User: The target is Plasmid maintenance system killer protein: MIEKFKHKGLKLYWTKGDSSKIPSEMLVKVRLILDLLDNVEAVPQDFEPFKNLRIHPLKGDLKGFWSLDVTGNYRIVFKFEDKNAYEIDLIDTH

The starting antibody Fv, numbered sequentially along each chain, is: VH: QVQLVQSGAEVKKPGASVKVSCKASGYTSTDDFAHWVRQAPGQGLEWMGYILIGFRLTKYNEKFKGKATMTSDTSASTAYMELSSLRSDDTAVYYCARADFLNPSRVYWGQGTTVTVSS VL: DIVMTQSPSTLSASVGDRVTITCKASQSISKFLAWYQQKPGKAPKLLISDAKTLQSGVPSRFSGSGSGTEFTLTISSLQPDDFATYFCQQYVITPYTFGQGTKLEIK

Backbone model:
Amino acid sequence: MIEKFKHKGLKLYWTKGDSSKIPSEMLVKVRLILDLLDNVEAVPQDFEPFKNLRIHPLKGDLKGFWSLDVTGNYRIVFKFEDKNAYEIDLIDTH
Amino acid sequence: QVQLVQSGAEVKKPGASVKVSCKASGYTSTDDFAHWVRQAPGQGLEWMGYILIGFRLTKYNEKFKGKATMTSDTSASTAYMELSSLRSDDTAVYYCARADFLNPSRVYWGQGTTVTVSS
Amino acid sequence: DIVMTQSPSTLSASVGDRVTITCKASQSISKFLAWYQQKPGKAPKLLISDAKTLQSGVPSRFSGSGSGTEFTLTISSLQPDDFATYFCQQYVITPYTFGQGTKLEIK
Repeated sequence: MIEKFKHKGLKLYWTKGDSSKIPSEMLVKVRLILDLLDNVEAVPQDFEPFKNLRIHPLKGDLKGFWSLDVTGNYRIVFKFEDKNAYEIDLIDTH
Repeated sequence: QVQLVQSGAEVKKPGASVKVSCKASGYTSTDDFAHWVRQAPGQGLEWMGYILIGFRLTKYNEKFKGKATMTSDTSASTAYMELSSLRSDDTAVYYCARADFLNPSRVYWGQGTTVTVSS
Repeated sequence: DIVMTQSPSTLSASVGDRVTITCKASQSISKFLAWYQQKPGKAPKLLISDAKTLQSGVPSRFSGSGSGTEFTLTISSLQPDDFATYFCQQYVITPYTFGQGTKLEIK
């Protein structure tokens, strides 16, 4: 279940369908990832069929976060506990 | 060559249930989405929801939550939709459409299944 | 839910005519709009995806335009095979709503 967003643009898109803060070339993949985050029960196991998303844990300043590939250098990162995704953010890894 | 074959027409009484199937042939991907679309007689198209075949990902149009249950059998490349507590206004043609959600330009439609609910 | 409104609801035209069907979204859907053709007793057929991308095997007389909230389907020279009902659909956010349809009839 999606519990909480860190990124305001993702929150607007998820809750109101307002895509104005998300680059249009990312919208389809962002929607897929958000639908997955709302439905998965185990991380990383439930992402195994989605190899192109390259689910992996982060280190350093983002320790405790998981990362999913969106496009290019953009990632959706999140924490996951008790079947809930939270601190969901869209980041540029340049 | 992809073909989607849906189960045959059904005639049901109010209160019954029906399970419609949608089988793909010539298509072996397990990561495709199966969408269900309803069309009441003389009416437009209404999106009911999708299931990702081979995964537990479902999304329902809120209108059909509790009415429709979508399942799949990956080994048979088959999607199912069960309609419960049928009413006369559930009379419609039910289509399955299979598409890659990330590439919707490759969509395939089943022939439709007519469900008639009458006393 | 994003409401998709088509106009006109019915369109009468003759073979050889140029026809335009409009689809309006209640909020921005970017480019994520499909156009379908449906003939009686048949499944819908995808004509155009992403507002403007013509599908393989669809005649070049079909074209799509628009983005955001207003979209058009144009048939440049109407053929007998084109008399059908046309639907737009958005696929940016669930439920992936359809327009109410435009019936294109022979005049």

Advisor: Every structure and binding verdict here comes from computation rather than experiment.

User: With H: and L: marking the antibody's heavy and light chains, and target residues unprefixed, does I to P at position L:93 reduce binding?

Advisor: Yes, it reduces predicted binding. In the parent, the best design so far, L:I93 in CDR-L3 rests against target G17 and R31. Proline shortens that reach and constrains the backbone, which may distort the loop, but the mutant cannot be placed reliably on the target. Isoleucine stays.

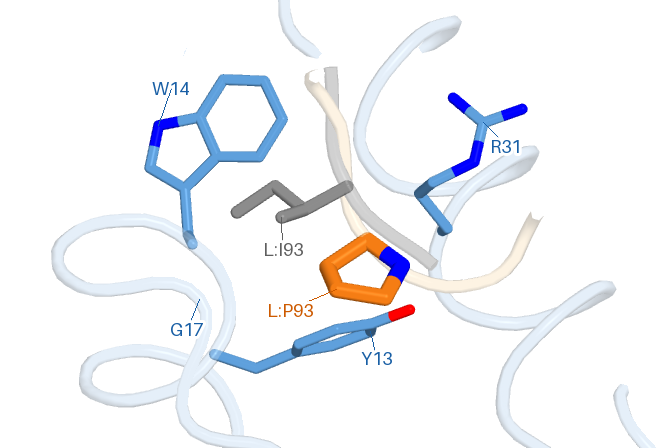
I to P at position L:93, with the old side chain gray, the new one orange, and target Y13, W14, G17 and R31 blue. Each close-up shows one of several predicted models, with close polar atoms joined by dashes; a bond that most other predictions lack is treated as absent in the text.

User: What verdict would you give R to H at position H:56?

Advisor: Unfavourable; predicted binding goes down. H:R56 in CDR-H2 has no consistent target contact in the parent, and the mutant's placement is uncertain, so contacts do not explain the loss. A long, positive side chain may suit the nearby acidic surface better than histidine does.

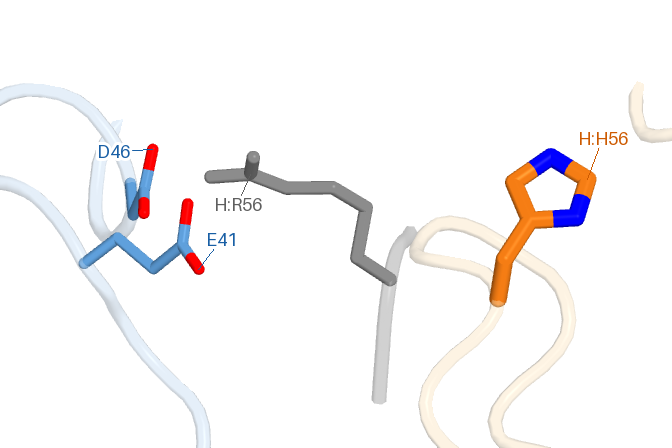
R to H at position H:56, with target E41 and D46.

User: Claim: the mutant with S to Q at position L:28 binds about as well as the parent. True or false?

Advisor: False; it is predicted to bind worse. L:S28 in CDR-L1 only grazes target G17 and S19. The longer glutamine may be hard to accommodate at this edge, though there is no dependable model of the bound mutant to confirm that.

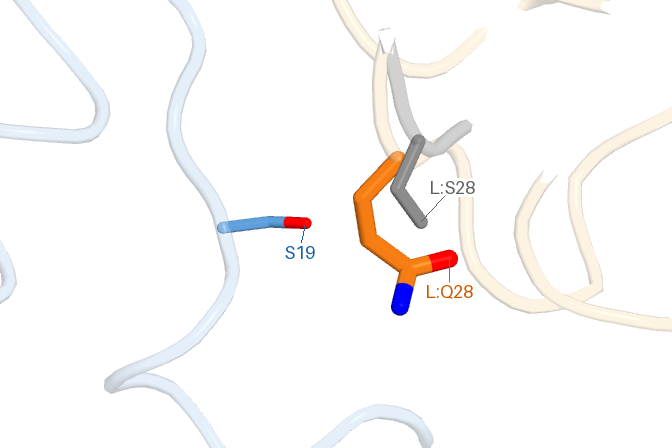
S to Q at position L:28, with target S19.

User: Characterise the effect of F to S at position L:32.

Advisor: Unfavourable: predicted binding suffers. The ring of L:F32 in CDR-L1 lies against target L27 and V28, both hydrophobic helix residues. A small, polar serine probably cannot cover them, although how this mutant sits is unresolved.

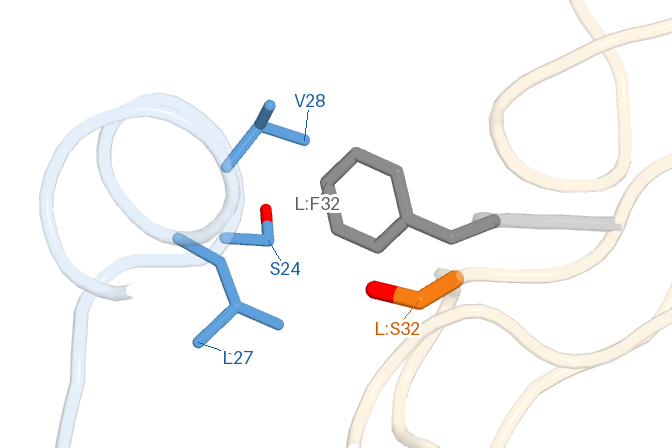
F to S at position L:32, with target S24, L27 and V28.

User: Does F to M at position H:55 reduce binding?

Advisor: No, predicted binding holds. H:F55 in CDR-H2 contacts target L36, V40, D46, P49 and F50, while methionine keeps L36, V40 and F50. Elsewhere, L:F32 loses target L27, and L:V92 stops nestling against target Y13. A flexible nonpolar side chain apparently covers enough of the hydrophobic patch, but with no gain, the starting design remains the parent.

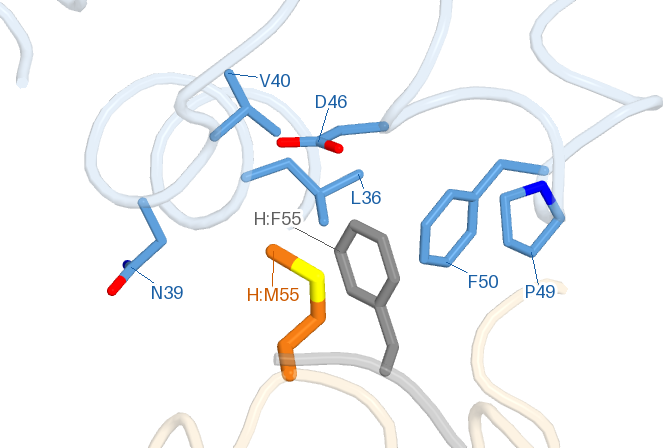
F to M at position H:55, with target L36, N39, V40, D46, P49 and F50.

User: What is your verdict on D to T at position H:100?

Advisor: Favourable; predicted binding goes up. Neither residue at this CDR-H3 position makes a lasting target contact, so the contacts offer no explanation. Removing a charge or adding a branched side chain might help the loop present neighbouring H:F101. This mutant becomes the parent.

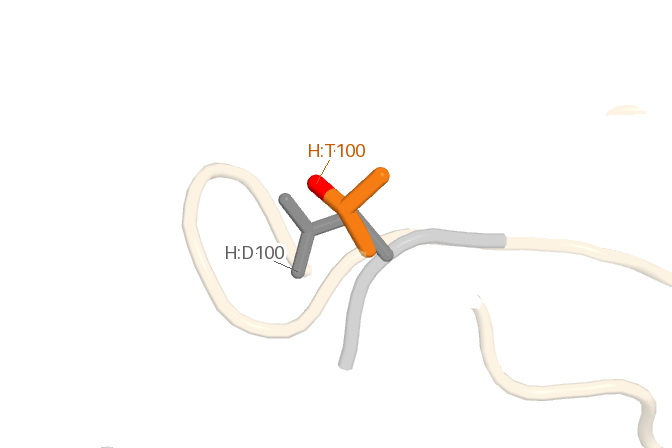
D to T at position H:100, with no target residue near enough to draw.

User: Claim: L to M at position H:57 leaves binding about equal to the parent's. True or false?

Advisor: True, the two are predicted to bind about equally. Leucine and methionine at this CDR-H2 position both lie against target D35, L36 and N39. Their similar size and nonpolar character seem to make them interchangeable here. The parent keeps leucine.

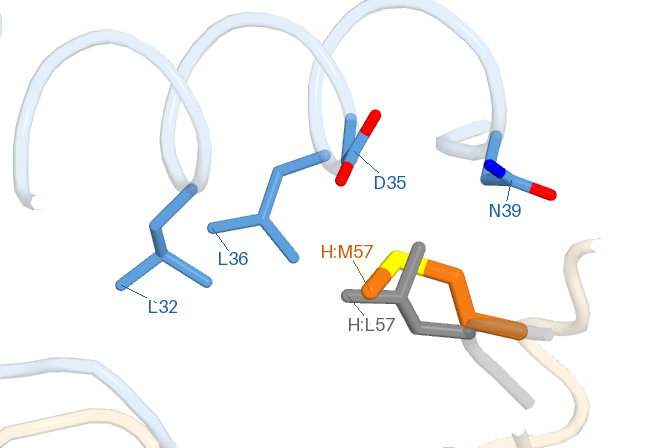
L to M at position H:57, with target L32, D35, L36 and N39.

User: Characterise the effect of K to M at position H:59.

Advisor: Unfavourable: modelled binding weakens. H:K59 in CDR-H2 forms a salt bridge with target D35. Methionine still touches D35 but has no charge to pair with it, and H:L57 loses its own contact with that aspartate. The positive charge therefore seems to matter, and lysine stays.

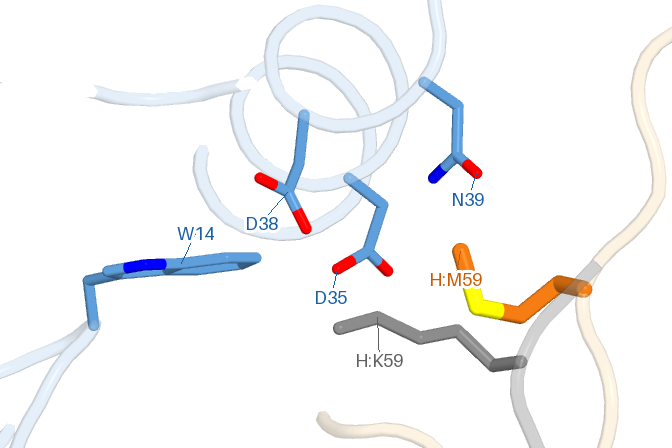
K to M at position H:59, with target W14, D35, D38 and N39.

User: Does F to Q at position L:32 reduce binding?

Advisor: Yes, it is predicted to. L:F32 contacts target L27 in the current parent, and the mutant has no trustworthy bound arrangement. Glutamine is larger than serine yet also falls short, suggesting that this spot prefers a hydrophobic or aromatic surface to a polar one.

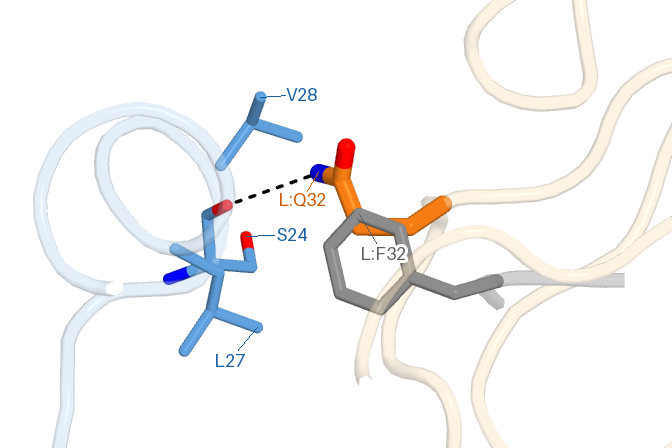
F to Q at position L:32, with target S24, L27 and V28.

User: What verdict would you give L to E at position H:52?

Advisor: Unfavourable; expected binding goes down. H:L52 in CDR-H2 sits against target F50. Burying a carboxylate beside that ring would probably cost hydration without supplying a charged partner, though the mutant's own contacts are uncertain. Leucine stays.

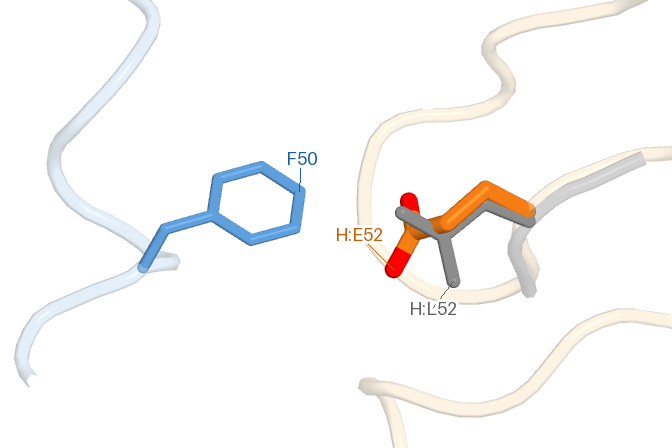
L to E at position H:52, with the mutant overlaid on the parent's pose beside target F50.

User: Claim: the mutant with L to E at position H:102 and the parent bind about equally. True or false?

Advisor: False; the mutant is predicted to bind far better. H:L102 in CDR-H3 only brushes target N52, whereas glutamate settles against N52 and forms a salt bridge with target K29. H:F55 also gains contact with target N39, and H:P104 with target L32. An acid plausibly suits this polar, positive spot better than an underused leucine does. This mutant becomes the parent, retaining H:T100.

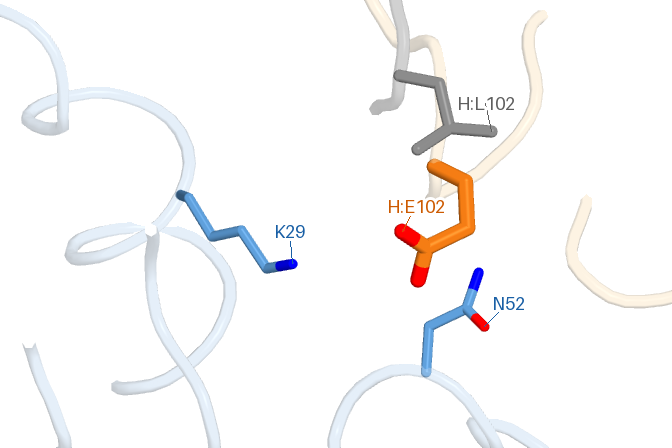
L to E at position H:102, with target K29 and N52.

User: Characterise the effect of F to Y at position H:33.

Advisor: Strongly unfavourable: predicted binding suffers badly. H:F33 in CDR-H1 leans on target L32, while tyrosine instead hydrogen bonds to target D35, and the antibody shifts on the target.

In the new arrangement, H:F55 trades target N39 for P49, H:K59 gains a salt bridge with target D38, and L:F32 reaches target Y13. However, H:L52 loses target F50 and H:L57 loses D35. Accommodating the added hydroxyl seems to cost more in fit than the new interactions return, so phenylalanine stays.

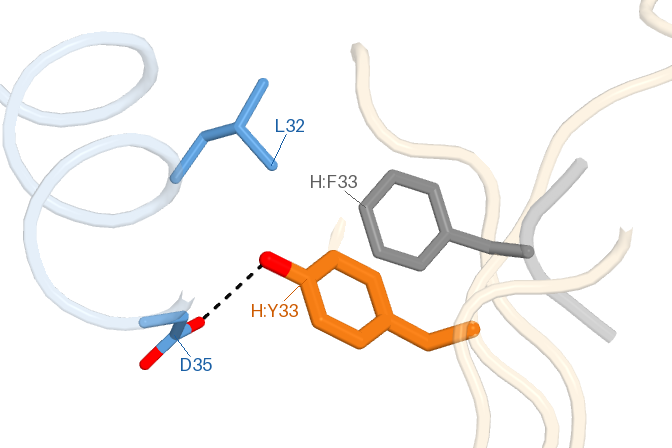
F to Y at position H:33, with target L32 and D35.

User: Does F to W at position H:101 reduce binding?

Advisor: Yes, it reduces computed binding. H:F101 in CDR-H3 sits among target L32, L36, F50 and L53. Tryptophan keeps these and adds K29, while H:R56 gains a salt bridge to target E41 and L:V92 a backbone hydrogen bond to target Y13. Against that, H:F55 loses target N39, and L:S30 loses its hydrogen bond to the backbone of target S24. The larger ring may fit this hydrophobic patch less comfortably despite its extra reach.

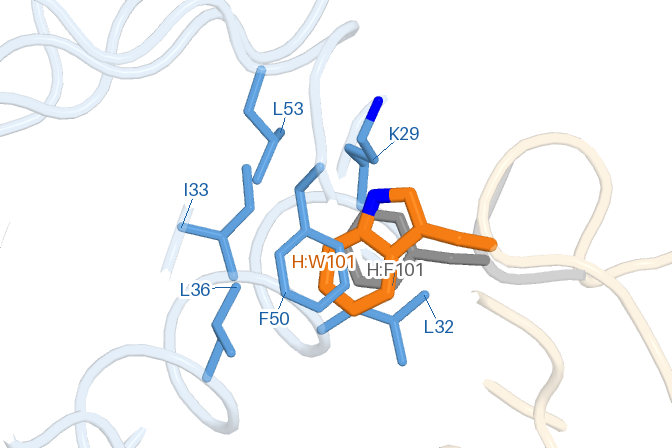
F to W at position H:101, with target K29, L32, I33, L36, F50 and L53.

User: What is your verdict on F to M at position H:101?

Advisor: Unfavourable; predicted binding goes down sharply. Methionine touches the same target residues, L32, L36, F50 and L53, although the hydrogen bond from L:S30 to target S24 again disappears. The contacts hardly explain so large a drop. Perhaps a rigid, flat ring fills the space more snugly than a flexible chain. The parent is unchanged.

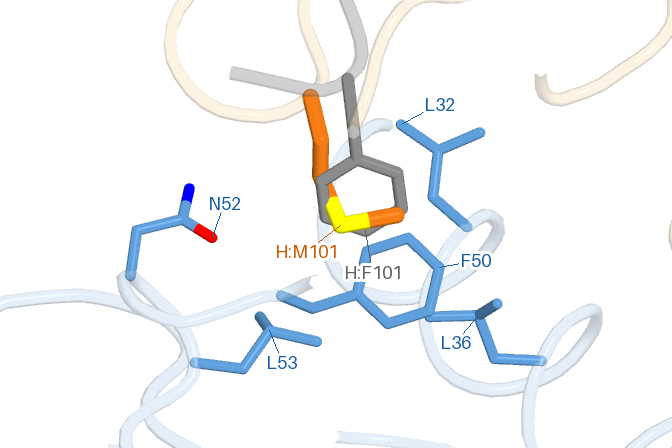
F to M at position H:101, with target L32, L36, F50, N52 and L53.

User: Claim: I to P at position H:53 leaves binding about the same. True or false?

Advisor: False; the mutant is predicted to bind better. Neither residue at this CDR-H2 position holds a contact with the target, but nearby H:F55 gains target F47 and H:R56 forms a salt bridge with target E41. H:Y50 loses its hydrogen bond to target D35. Proline may hold the loop in a shape that presents its neighbours better. The edit joins H:T100 and H:E102 in the parent.

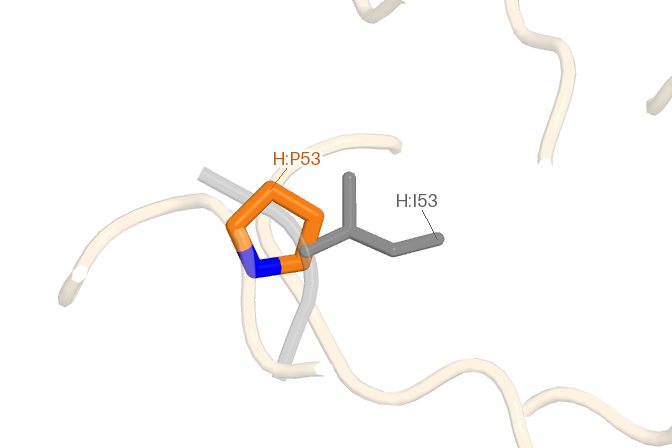
I to P at position H:53, with no target residue near enough to draw.

User: Characterise the effect of F to E at position H:55.

Advisor: Strongly unfavourable: modelled binding falls steeply. H:F55 now spans target L36, N39, V40, D46, F47 and F50, whereas glutamate holds on to none of them. The salt bridge from H:R56 to target E41 goes, L:S30 loses target S24, and H:K59 ends up near the like-charged target R31. H:Y50 gains target L32 and regains its hydrogen bond to D35, without making up the loss.

Since methionine is tolerated here in the starting design, the likely problem is a negative charge facing a hydrophobic patch bordered by acids. Phenylalanine stays.

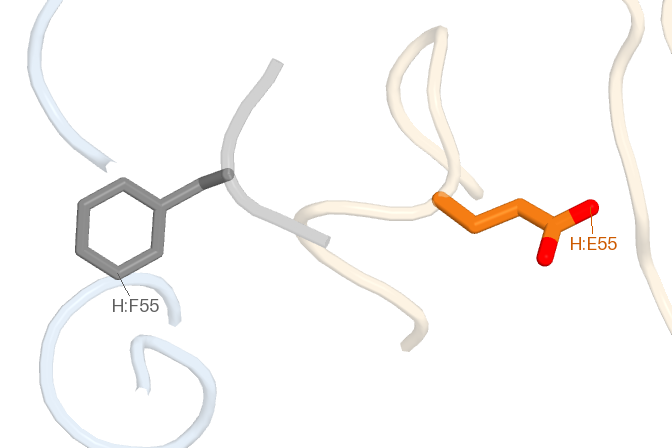
F to E at position H:55, with the parent overlaid on the mutant's pose and no target residue near enough to draw.

User: Does F to L at position H:101 reduce binding?

Advisor: Yes, it greatly reduces predicted binding. Phenylalanine reaches target K29, L32, L36, F50 and L53, but leucine keeps only L32 and L53, and L:S30 loses target S24. New contacts from H:D31 to target F50 and from H:Y50 and H:K59 to target D35 do not compensate. Taken with tryptophan and methionine, this suggests that the site favours phenylalanine's particular size and shape.

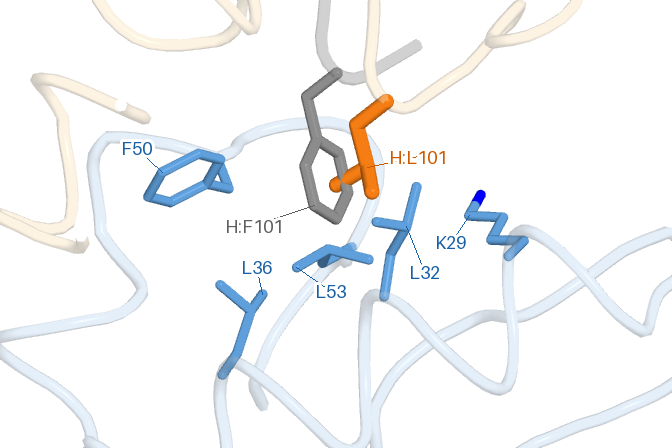
F to L at position H:101, with target K29, L32, L36, F50 and L53.

User: Which design is best overall?

Advisor: It combines D to T at position H:100, L to E at position H:102 and I to P at position H:53. Its interface is confidently modelled, and it is predicted to bind far better than the starting design.

Its sequence is: VH: QVQLVQSGAEVKKPGASVKVSCKASGYTSTDDFAHWVRQAPGQGLEWMGYILPGFRLTKYNEKFKGKATMTSDTSASTAYMELSSLRSDDTAVYYCARATFENPSRVYWGQGTTVTVSS VL: DIVMTQSPSTLSASVGDRVTITCKASQSISKFLAWYQQKPGKAPKLLISDAKTLQSGVPSRFSGSGSGTEFTLTISSLQPDDFATYFCQQYVITPYTFGQGTKLEIK

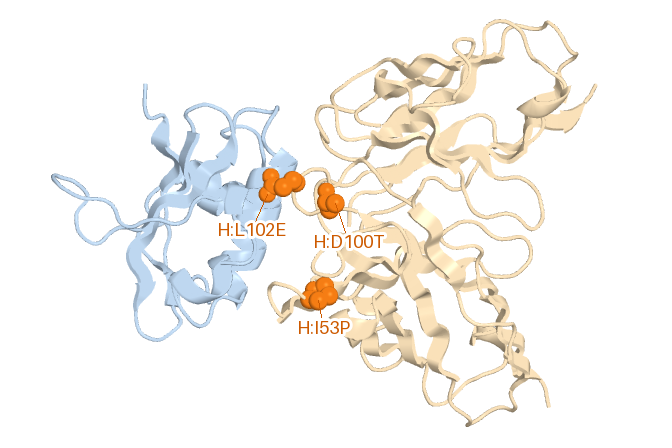
The whole final complex, with the target pale blue, the antibody pale orange, and side chains that differ from the start as orange spheres.

User: What does this target want from a binder?

Advisor: The predictions favour hydrophobic cover over the target's helices. Phenylalanine at H:101 meets target L32, L36, F50 and L53, and a large nonpolar residue at H:55 covers the patch around target V40 and F50. H:F33, H:L52 and leucine or methionine at H:57 support them. On the light chain, L:F32 covers target L27 and V28, and L:I93 meets target Y13, G17 and R31.

Around that core, they favour complementary charges: H:K59 for target D35, and H:R56 for target E41 and D46. Glutamate suits H:102, beside target N52, although its salt bridge to K29 does not persist in the final model. H:P53 and H:T100 appear to help indirectly.

They disfavour acids at H:52 and H:55, polar replacements at L:32, tyrosine at H:33, proline at L:93, glutamine at L:28 and loss of the positive charge at H:56 or H:59. At H:101, even tryptophan, methionine and leucine lower predicted binding, so a side chain there seems to need the matching shape as well as hydrophobicity.